# Editing a minibinder against a KsgA/Dim1 family methyltransferase

The target is an alphaproteobacterial protein, possibly a single domain, from the KsgA/Dim1 family of 16S ribosomal RNA methyltransferases. The site combines a strand running from T157 to V162, the neighbouring loops Y141–F144 and F163–P168, and a helix carrying A16, R19 and A20.

Target sequence: MANPKQLGALFPSSRALARAMAKCALEGLNSQEKILELGAGTGRFTQALIEAGIPEHRLICIEIDPNLGMYLKKKFPKAKIVLGNACALEEALKAEQLSMNIGVVVSGLPMLNFPDLVQKEILRGCFKVLKSKGQFLQFTYSPFTSIRSQCFPLEKTRKCWVFNNFPPATIWSYVLE

The starting binder had 63 residues, forming an N-terminal loop and two helices.

Starting sequence: MEFELFFPPNDDDDEEVLKQFLKLLDKSVEKRRKNGIPVSKEAVEKYKKQMKEQFKKLQKEKQ

The predicted pose of the binder on its target:
């Protein structure tokens, strides 16, 4: 995701994007399953998930920045905030003794900017912890995929385009075939 | 108005996808201007250029 601060300053608000991500995450999620959020940042998608009706205690958030992690723990005391690297997702969740009942991954990570090996490691971990046919949700500020999935047999779906913002965003769903 | 969703085609024709995306972008920019929300022509043109460059890169990678 190239220079989002510059683009965001010219075309304000990602609230529509956060709401659209939450709507997509609810599709195919049963009442017992958890949502794993990668790169929760300041919690914009986290908040949208709660507002869409997901109980806060069903949220697991991975954040690598300790300062953002502390902020998230204060803001979402019922969510599980894990300080960790998405490249070592299995290790981070095992260390916290967290359930593997994850139905959807919501990614706020700038996947387009990562080298192929980093993308591969994040995806490998996600699909290992996801339920069978669970969704990996990723947005990008273009109509094209940010996932270079040649290492995985992925079913890719453009879920929607969000044009209330500029730049507009595409929400992608990836399912391991 | 804050939540405007479009359901794009789920096909592999990147050129047609780009065409539809840019058409909707133009409509979105026009709607913002009609509502009195300033939209930088430079930012829009820079974004369109970036999307066209992404398309060219994808076409090259498919060769």
């Amino acid at each position: 995701m190239a220079n989002p601060k510059q683009l965001g300053a010219l075309f304000p608000s990602s609230r529509a994007l956060a709401r659209a991500m939450a709507k997509c995450a609810l599709e195919g999620l049963n009442s017992q399953e958890k949502i794993l959020e990668l790169g929760a940042g300041t919690g914009r998608f986290t908040q949208a998930l709660i507002e869409a009706g997901i109980p806060e205690h069903r949220l697991i958030c991975i954040e690598i920045d300790p300062n953002l992690g502390m902020y998230l723990k204060k803001k979402f005391p019922k969510a599980k905030i894990v300080l960790g690297n998405a490249c070592a997702l299995e290790e981070a969740l095992k260390a916290e003794q967290l359930s593997m009942n994850i139905g959807v991954v919501v990614s706020g990570l700038p996947m387009l900017n990562f080298p192929d090996l980093v993308q591969k490691e994040i995806l490998r971990g996600c699909f290992k912890v996801l339920k069978s046919k669970g969704q990996f949700l990723q947005f990008t500020y273009s109509p094209f995929t940010s996932i270079r999935s040649q290492c995985f047999p992925l079913e890719k779906t453009r879920k929607c385009w969000v044009f209330n913002n500029f730049p507009p965003a595409t929400i992608w769903s990836y399912v391991l075939e | 108005m804050e939540f405007e969703l479009f359901f794009p085609p789920n096909d592999d024709d990147d050129e047609e996808v780009l065409k539809q995306f840019l058409k909707l972008l133009d409509k979105s920019v026009e709607k913002r201007r009609k509502n009195g929300i300033p939209v930088s022509k430079e930012a829009v043109e820079k974004y369109k250029k970036q999307m066209k460059e992404q398309f060219k890169k994808l076409q090259k990678e498919k060769q």

All structures and outcomes here are computational predictions, and none was measured experimentally. Each mutant was made from, and compared with, the best design so far, called the incumbent.

## Q20E + M51R + K56E

Predicted binding improved, making this mutant the incumbent. In the binder's first helix, E20 lay against target W161 just as the glutamine had. In the second helix, M51 had touched target S142, and the longer arginine reached P143 as well. Position 56 had no lasting contact with either side chain. The extra reach may have helped, but no edit was tested alone.

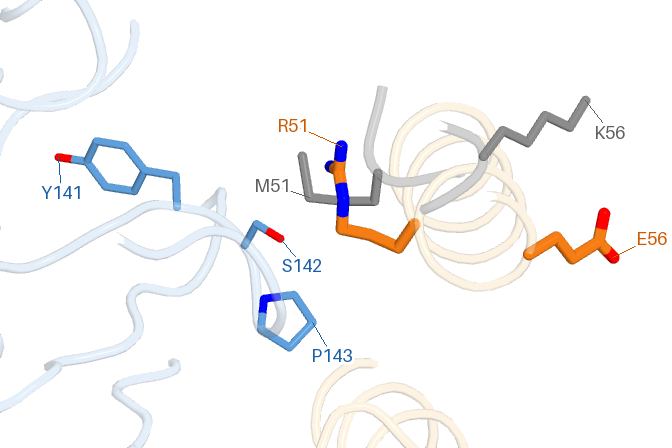
M51R and K56E near target Y141, S142 and P143, with old side chains in gray, new ones in orange and target residues in blue. The close-ups each come from a single predicted structure, whose polar contacts are dashed; the text goes by what most predictions agree on, which may be fewer bonds.

## N10D + R51V

This pair reduced predicted binding and was dropped. In the binder's loop, N10 had a backbone hydrogen bond to target R158, whereas aspartate only grazed it, despite their opposite charges. The short valine at 51 kept target P143 but lost S142. Either loss could have mattered.

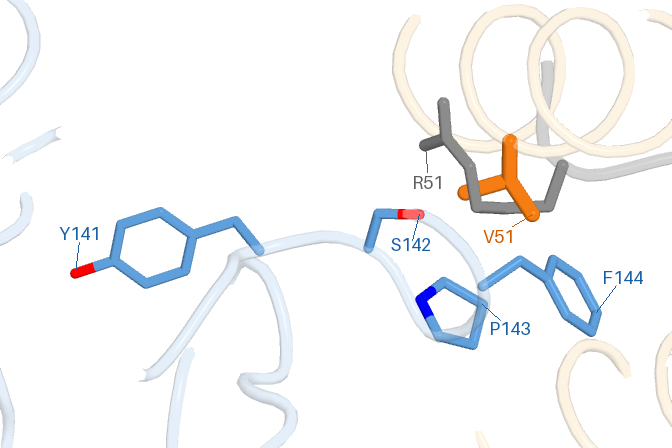
R51V beside target Y141, S142, P143 and F144.

## E20D + L58Q

The incumbent stayed, as predicted binding was reduced. Binder position 20 still met target W161, and position 58, in the second helix, still met target F144. A shorter acid and a polar amide may cover aromatic rings less well, but the retained contacts don't settle the cause.

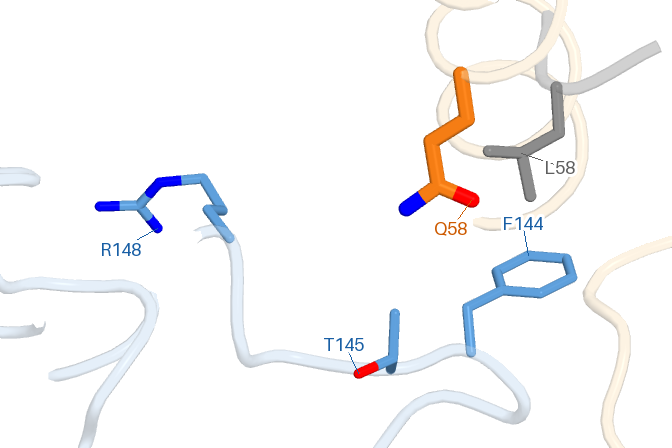
L58Q with target F144, T145 and R148.

## L25V + E61W

Predicted binding fell, and neither edit was kept. From the first helix, binder L25 had bridged target F163, F166 and P168, while valine reached only F163. Near the binder's C-terminus, E61 had brushed target R148, and tryptophan found no regular partner. The smaller side chain at 25 probably left a hydrophobic patch underfilled.

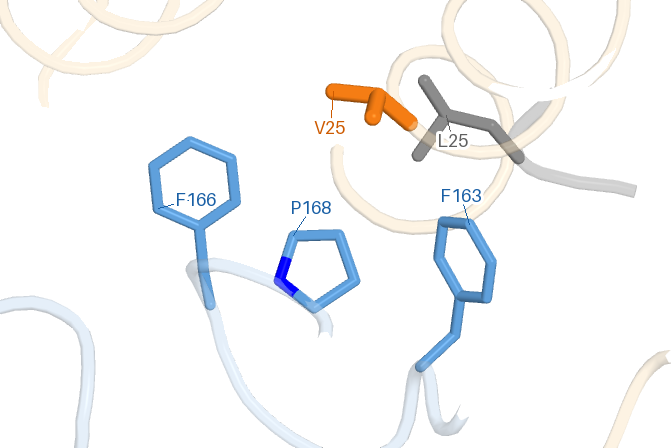
L25V facing target F163, F166 and P168.

## F21Q + R32K

Predicted binding was greatly reduced, so the incumbent held. Binder F21, in the first helix, had nestled among target P143, W161, F163 and P168. Glutamine retained only P143 and W161, a likely poor trade in such a nonpolar pocket. Further along the helix, R32 had hydrogen-bonded to the target backbone from F163 to N165, whereas lysine made no persistent contact here.

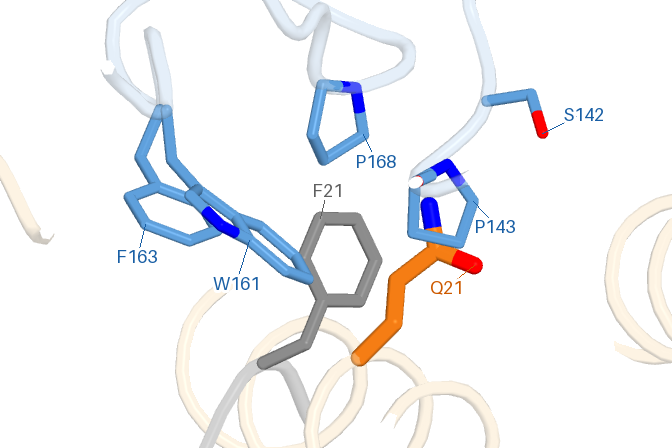
F21Q among target S142, P143, W161, F163 and P168.

## P9E + F21Q

This mutant was discarded after a large reduction in predicted binding. Replacing the binder's loop proline removed its contact with target W161. Q21 hydrogen-bonded to target W161 and the P168 backbone, but again lost F163. Polar bonds apparently could not make up for the missing ring and proline contacts.

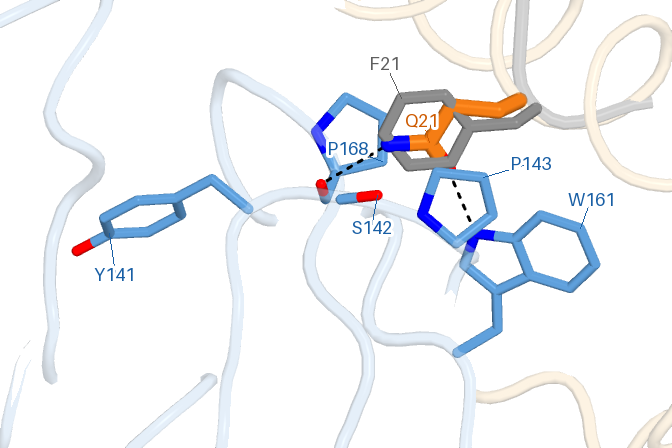
F21Q with target Y141, S142, P143, W161 and P168, the old binder laid onto the new pose.

## L24F + K31L

These first-helix edits lowered predicted binding and were set aside. Binder F24 touched target W161 and F163, as leucine had, and position 31 stayed clear of the target. The larger ring gained no partner, and the contacts offer no clear explanation for the decline.

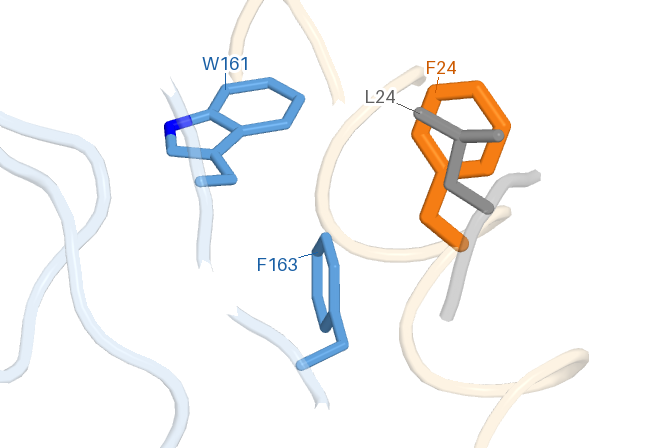
L24F against target W161 and F163.

## E2F + E20Y + F21Y

Predicted binding dropped sharply, leaving the incumbent in place. The binder shifted on the target. Position 2 lost its backbone hydrogen bond to target N164, and position 20 left target W161. Y21 hydrogen-bonded to the backbone of target Y141 and P168 but no longer touched F163. Accommodating its hydroxyl may have displaced the helix, although the other edits could also have done so.

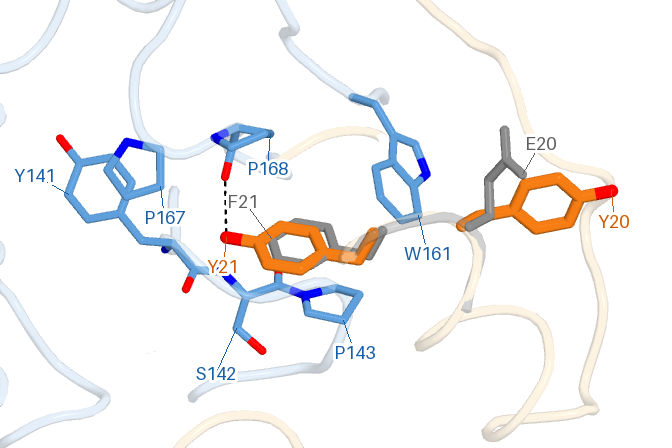
F21Y and E20Y with target Y141, S142, P143, W161, P167 and P168, the old binder laid onto the new pose.

## R32K + Q54E

With predicted binding improved, this became the incumbent. Binder K32 kept a hydrogen bond to the target F163 backbone and contact with N165, though it had a smaller bonding network than arginine. In the second helix, E54 preserved glutamine's hydrogen bonds to target S142 and T145 but lost contact with F144.

Elsewhere, binder D14 gained a salt bridge to target R158, and both D14 and V17 reached F144. The benefit may therefore have been indirect. R32K had also appeared alongside F21Q, and this result suggests lysine was not the main problem there.

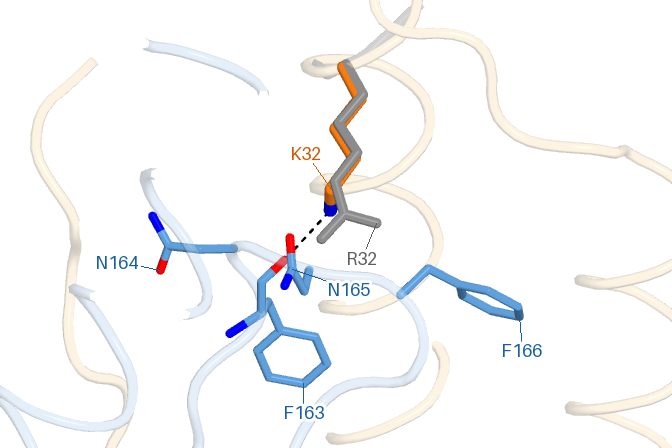
R32K beside target F163, N164, N165 and F166, the old binder laid onto the new pose.

## F3D + F7E

Predicted binding improved, and both loop edits were carried forward. Binder F3 had rested against target A16 and R19. Aspartate kept A16 and formed a salt bridge with R19, a natural match for that positive charge. E7 gave up phenylalanine's contact with target C160. Meanwhile, binder E4 gained backbone hydrogen bonds with target F163 and N164. The salt bridge and the closer backbone pairing are both plausible contributors.

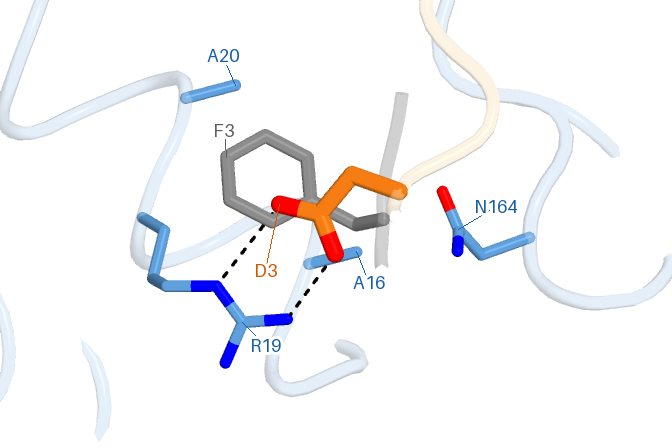
F3D near target A16, R19, A20 and N164.

## E4K + V39M + L58I

Reduced predicted binding ruled this mutant out. Binder K4 lost glutamate's backbone hydrogen bonds with target F163 and N164 and only skimmed the surface. M39, in the loop between the helices, still touched target F166, and I58 still touched target F144. Loosening of the N-terminal loop was the most visible change, and perhaps the costly one.

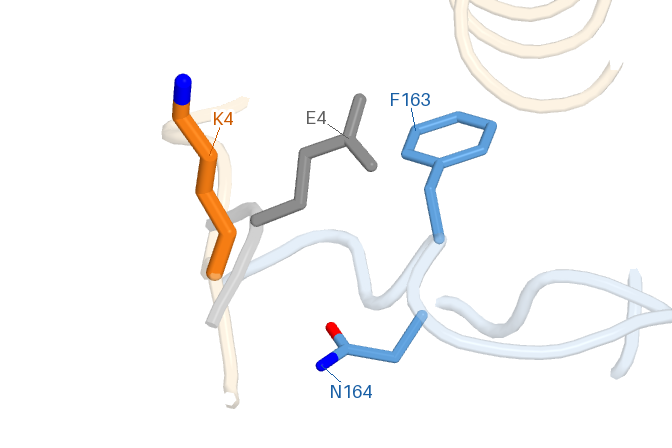
E4K next to target F163 and N164.

## L5N + F6L + K32L

The incumbent was retained because predicted binding declined. Binder L5 had covered target C160 and V162, but the polar asparagine reached only C160. L6 preserved both the backbone pairing with target W161 and the contact with F163. L32 lay against target N165 and F166, but its hydrocarbon side chain could not replace lysine's hydrogen bonds to the F163 and N164 backbone. Binder E4 also lost its pairing with F163.

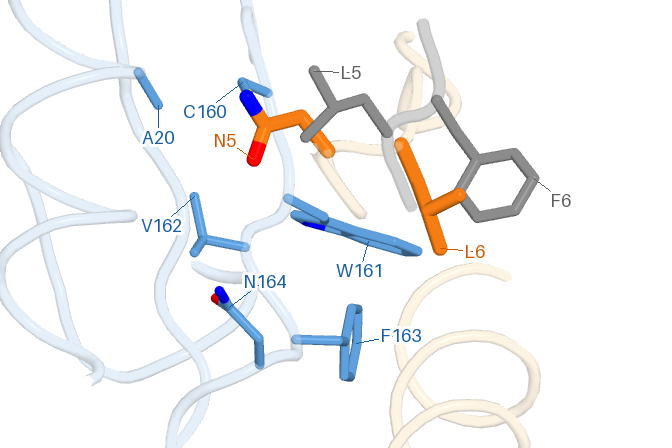
L5N and F6L with target A20, C160, W161, V162, F163 and N164.

## E4A + F6L + K32D

Predicted binding was reduced, and the edits went no further. Like lysine before it, alanine at binder position 4 lost the backbone bonds to target F163 and N164, suggesting that glutamate helped position the loop. L6 again kept its contacts. D32 hydrogen-bonded to target N165 but lost the F163 and N164 backbone, as expected of a short acid that cannot donate to carbonyls.

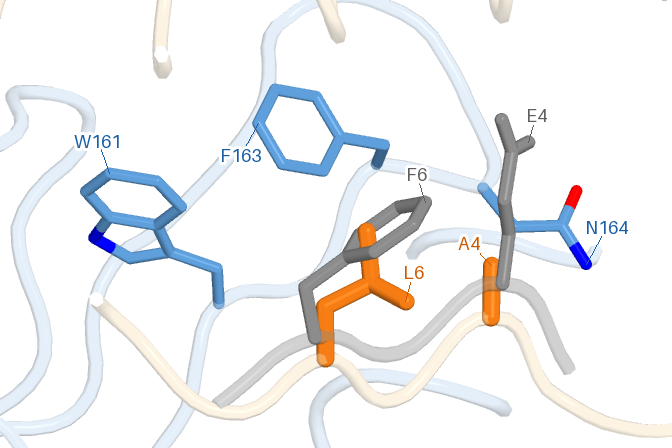
E4A and F6L alongside target W161, F163 and N164.

## D3W + F21I + R51N

A steep reduction in predicted binding left the incumbent unchanged. Binder W3 touched target A16, R19 and N164 but gave up the salt bridge. I21 kept target P143, W161 and F163 while falling short of P168. N51 exchanged target S142 for P143. Incomplete filling of the pocket at 21 is a reasonable suspect, though not an isolated one.

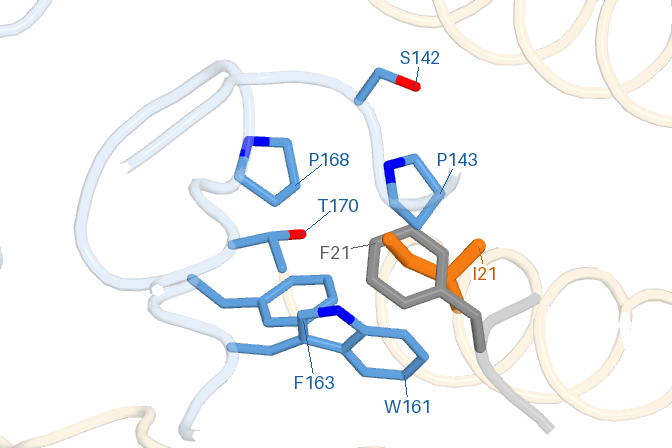
F21I among target S142, P143, W161, F163, P168 and T170.

## D3E + L24H

Predicted binding was essentially unchanged, so the incumbent stayed. Binder E3 lost target A16 but formed salt bridges with both R19 and K23. H24 touched target W161 and F163, as leucine had. Both substitutions seemed tolerable, unless their effects cancelled.

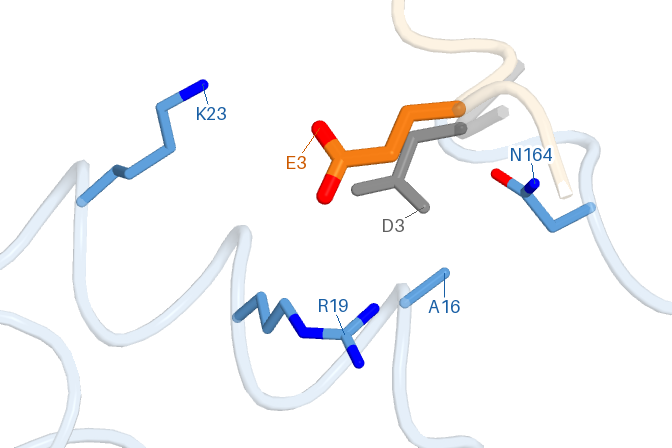
D3E with target A16, R19, K23 and N164.

## F21I + L24W

Predicted binding was much reduced, and the mutant was not adopted. Binder I21 again missed target P168, while W24 reached only leucine's existing partners, target W161 and F163. Binder L25 also lost P168, and binder Y47 lost its hydrogen bond to the target Y141 backbone. A larger ring one helical turn away apparently did not compensate for removing F21.

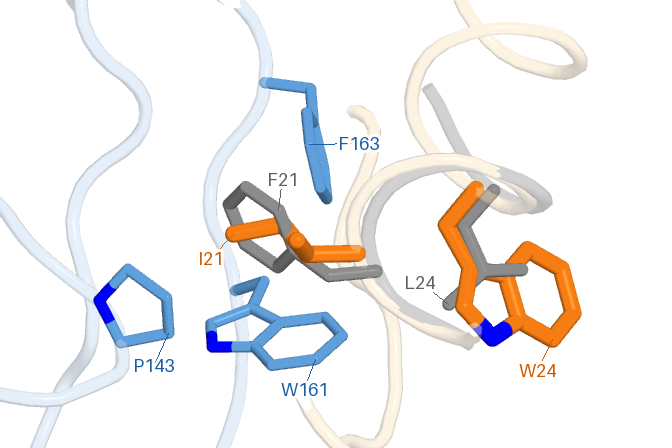
F21I and L24W with target P143, W161 and F163, the old binder laid onto the new pose.

## The final design

The best design came from the F3D + F7E mutant and carried F3D + F7E + Q20E + R32K + M51R + Q54E + K56E. Its predicted binding was greatly improved over the start, and its interface was modelled with confidence.

Final sequence: MEDELFEPPNDDDDEEVLKEFLKLLDKSVEKKRKNGIPVSKEAVEKYKKQRKEEFEKLQKEKQ

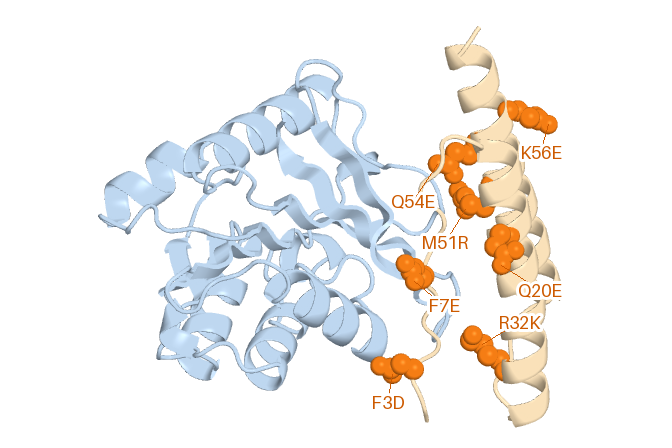
The final complex, with the target in pale blue, the binder in pale orange and side chains that differ from the start as orange spheres.

## What this target wants from a binder

The predictions favor a hydrophobic core built around binder F21, which spans target P143, W161, F163 and P168. Every mutant that put glutamine, tyrosine or isoleucine there had greatly reduced predicted binding, although each carried other edits. Binder L24 and L25 extend this core, V39, V44 and Y47 cover target F166, and L18, F55 and L58 surround target F144.

Around the core, they favor an acid at binder position 3 facing target R19, and E4, L5 and F6 holding the loop along target C160–N164. They also favor a long, basic donor at binder position 32 for the target F163–N164 backbone, with R51 and E54 beside target S142.

The models argue against replacing F21, shortening L25, enlarging L24 to phenylalanine or tryptophan, or disturbing the N-terminal loop's backbone pairing. Since all edits were tested in combination, these preferences remain inferences.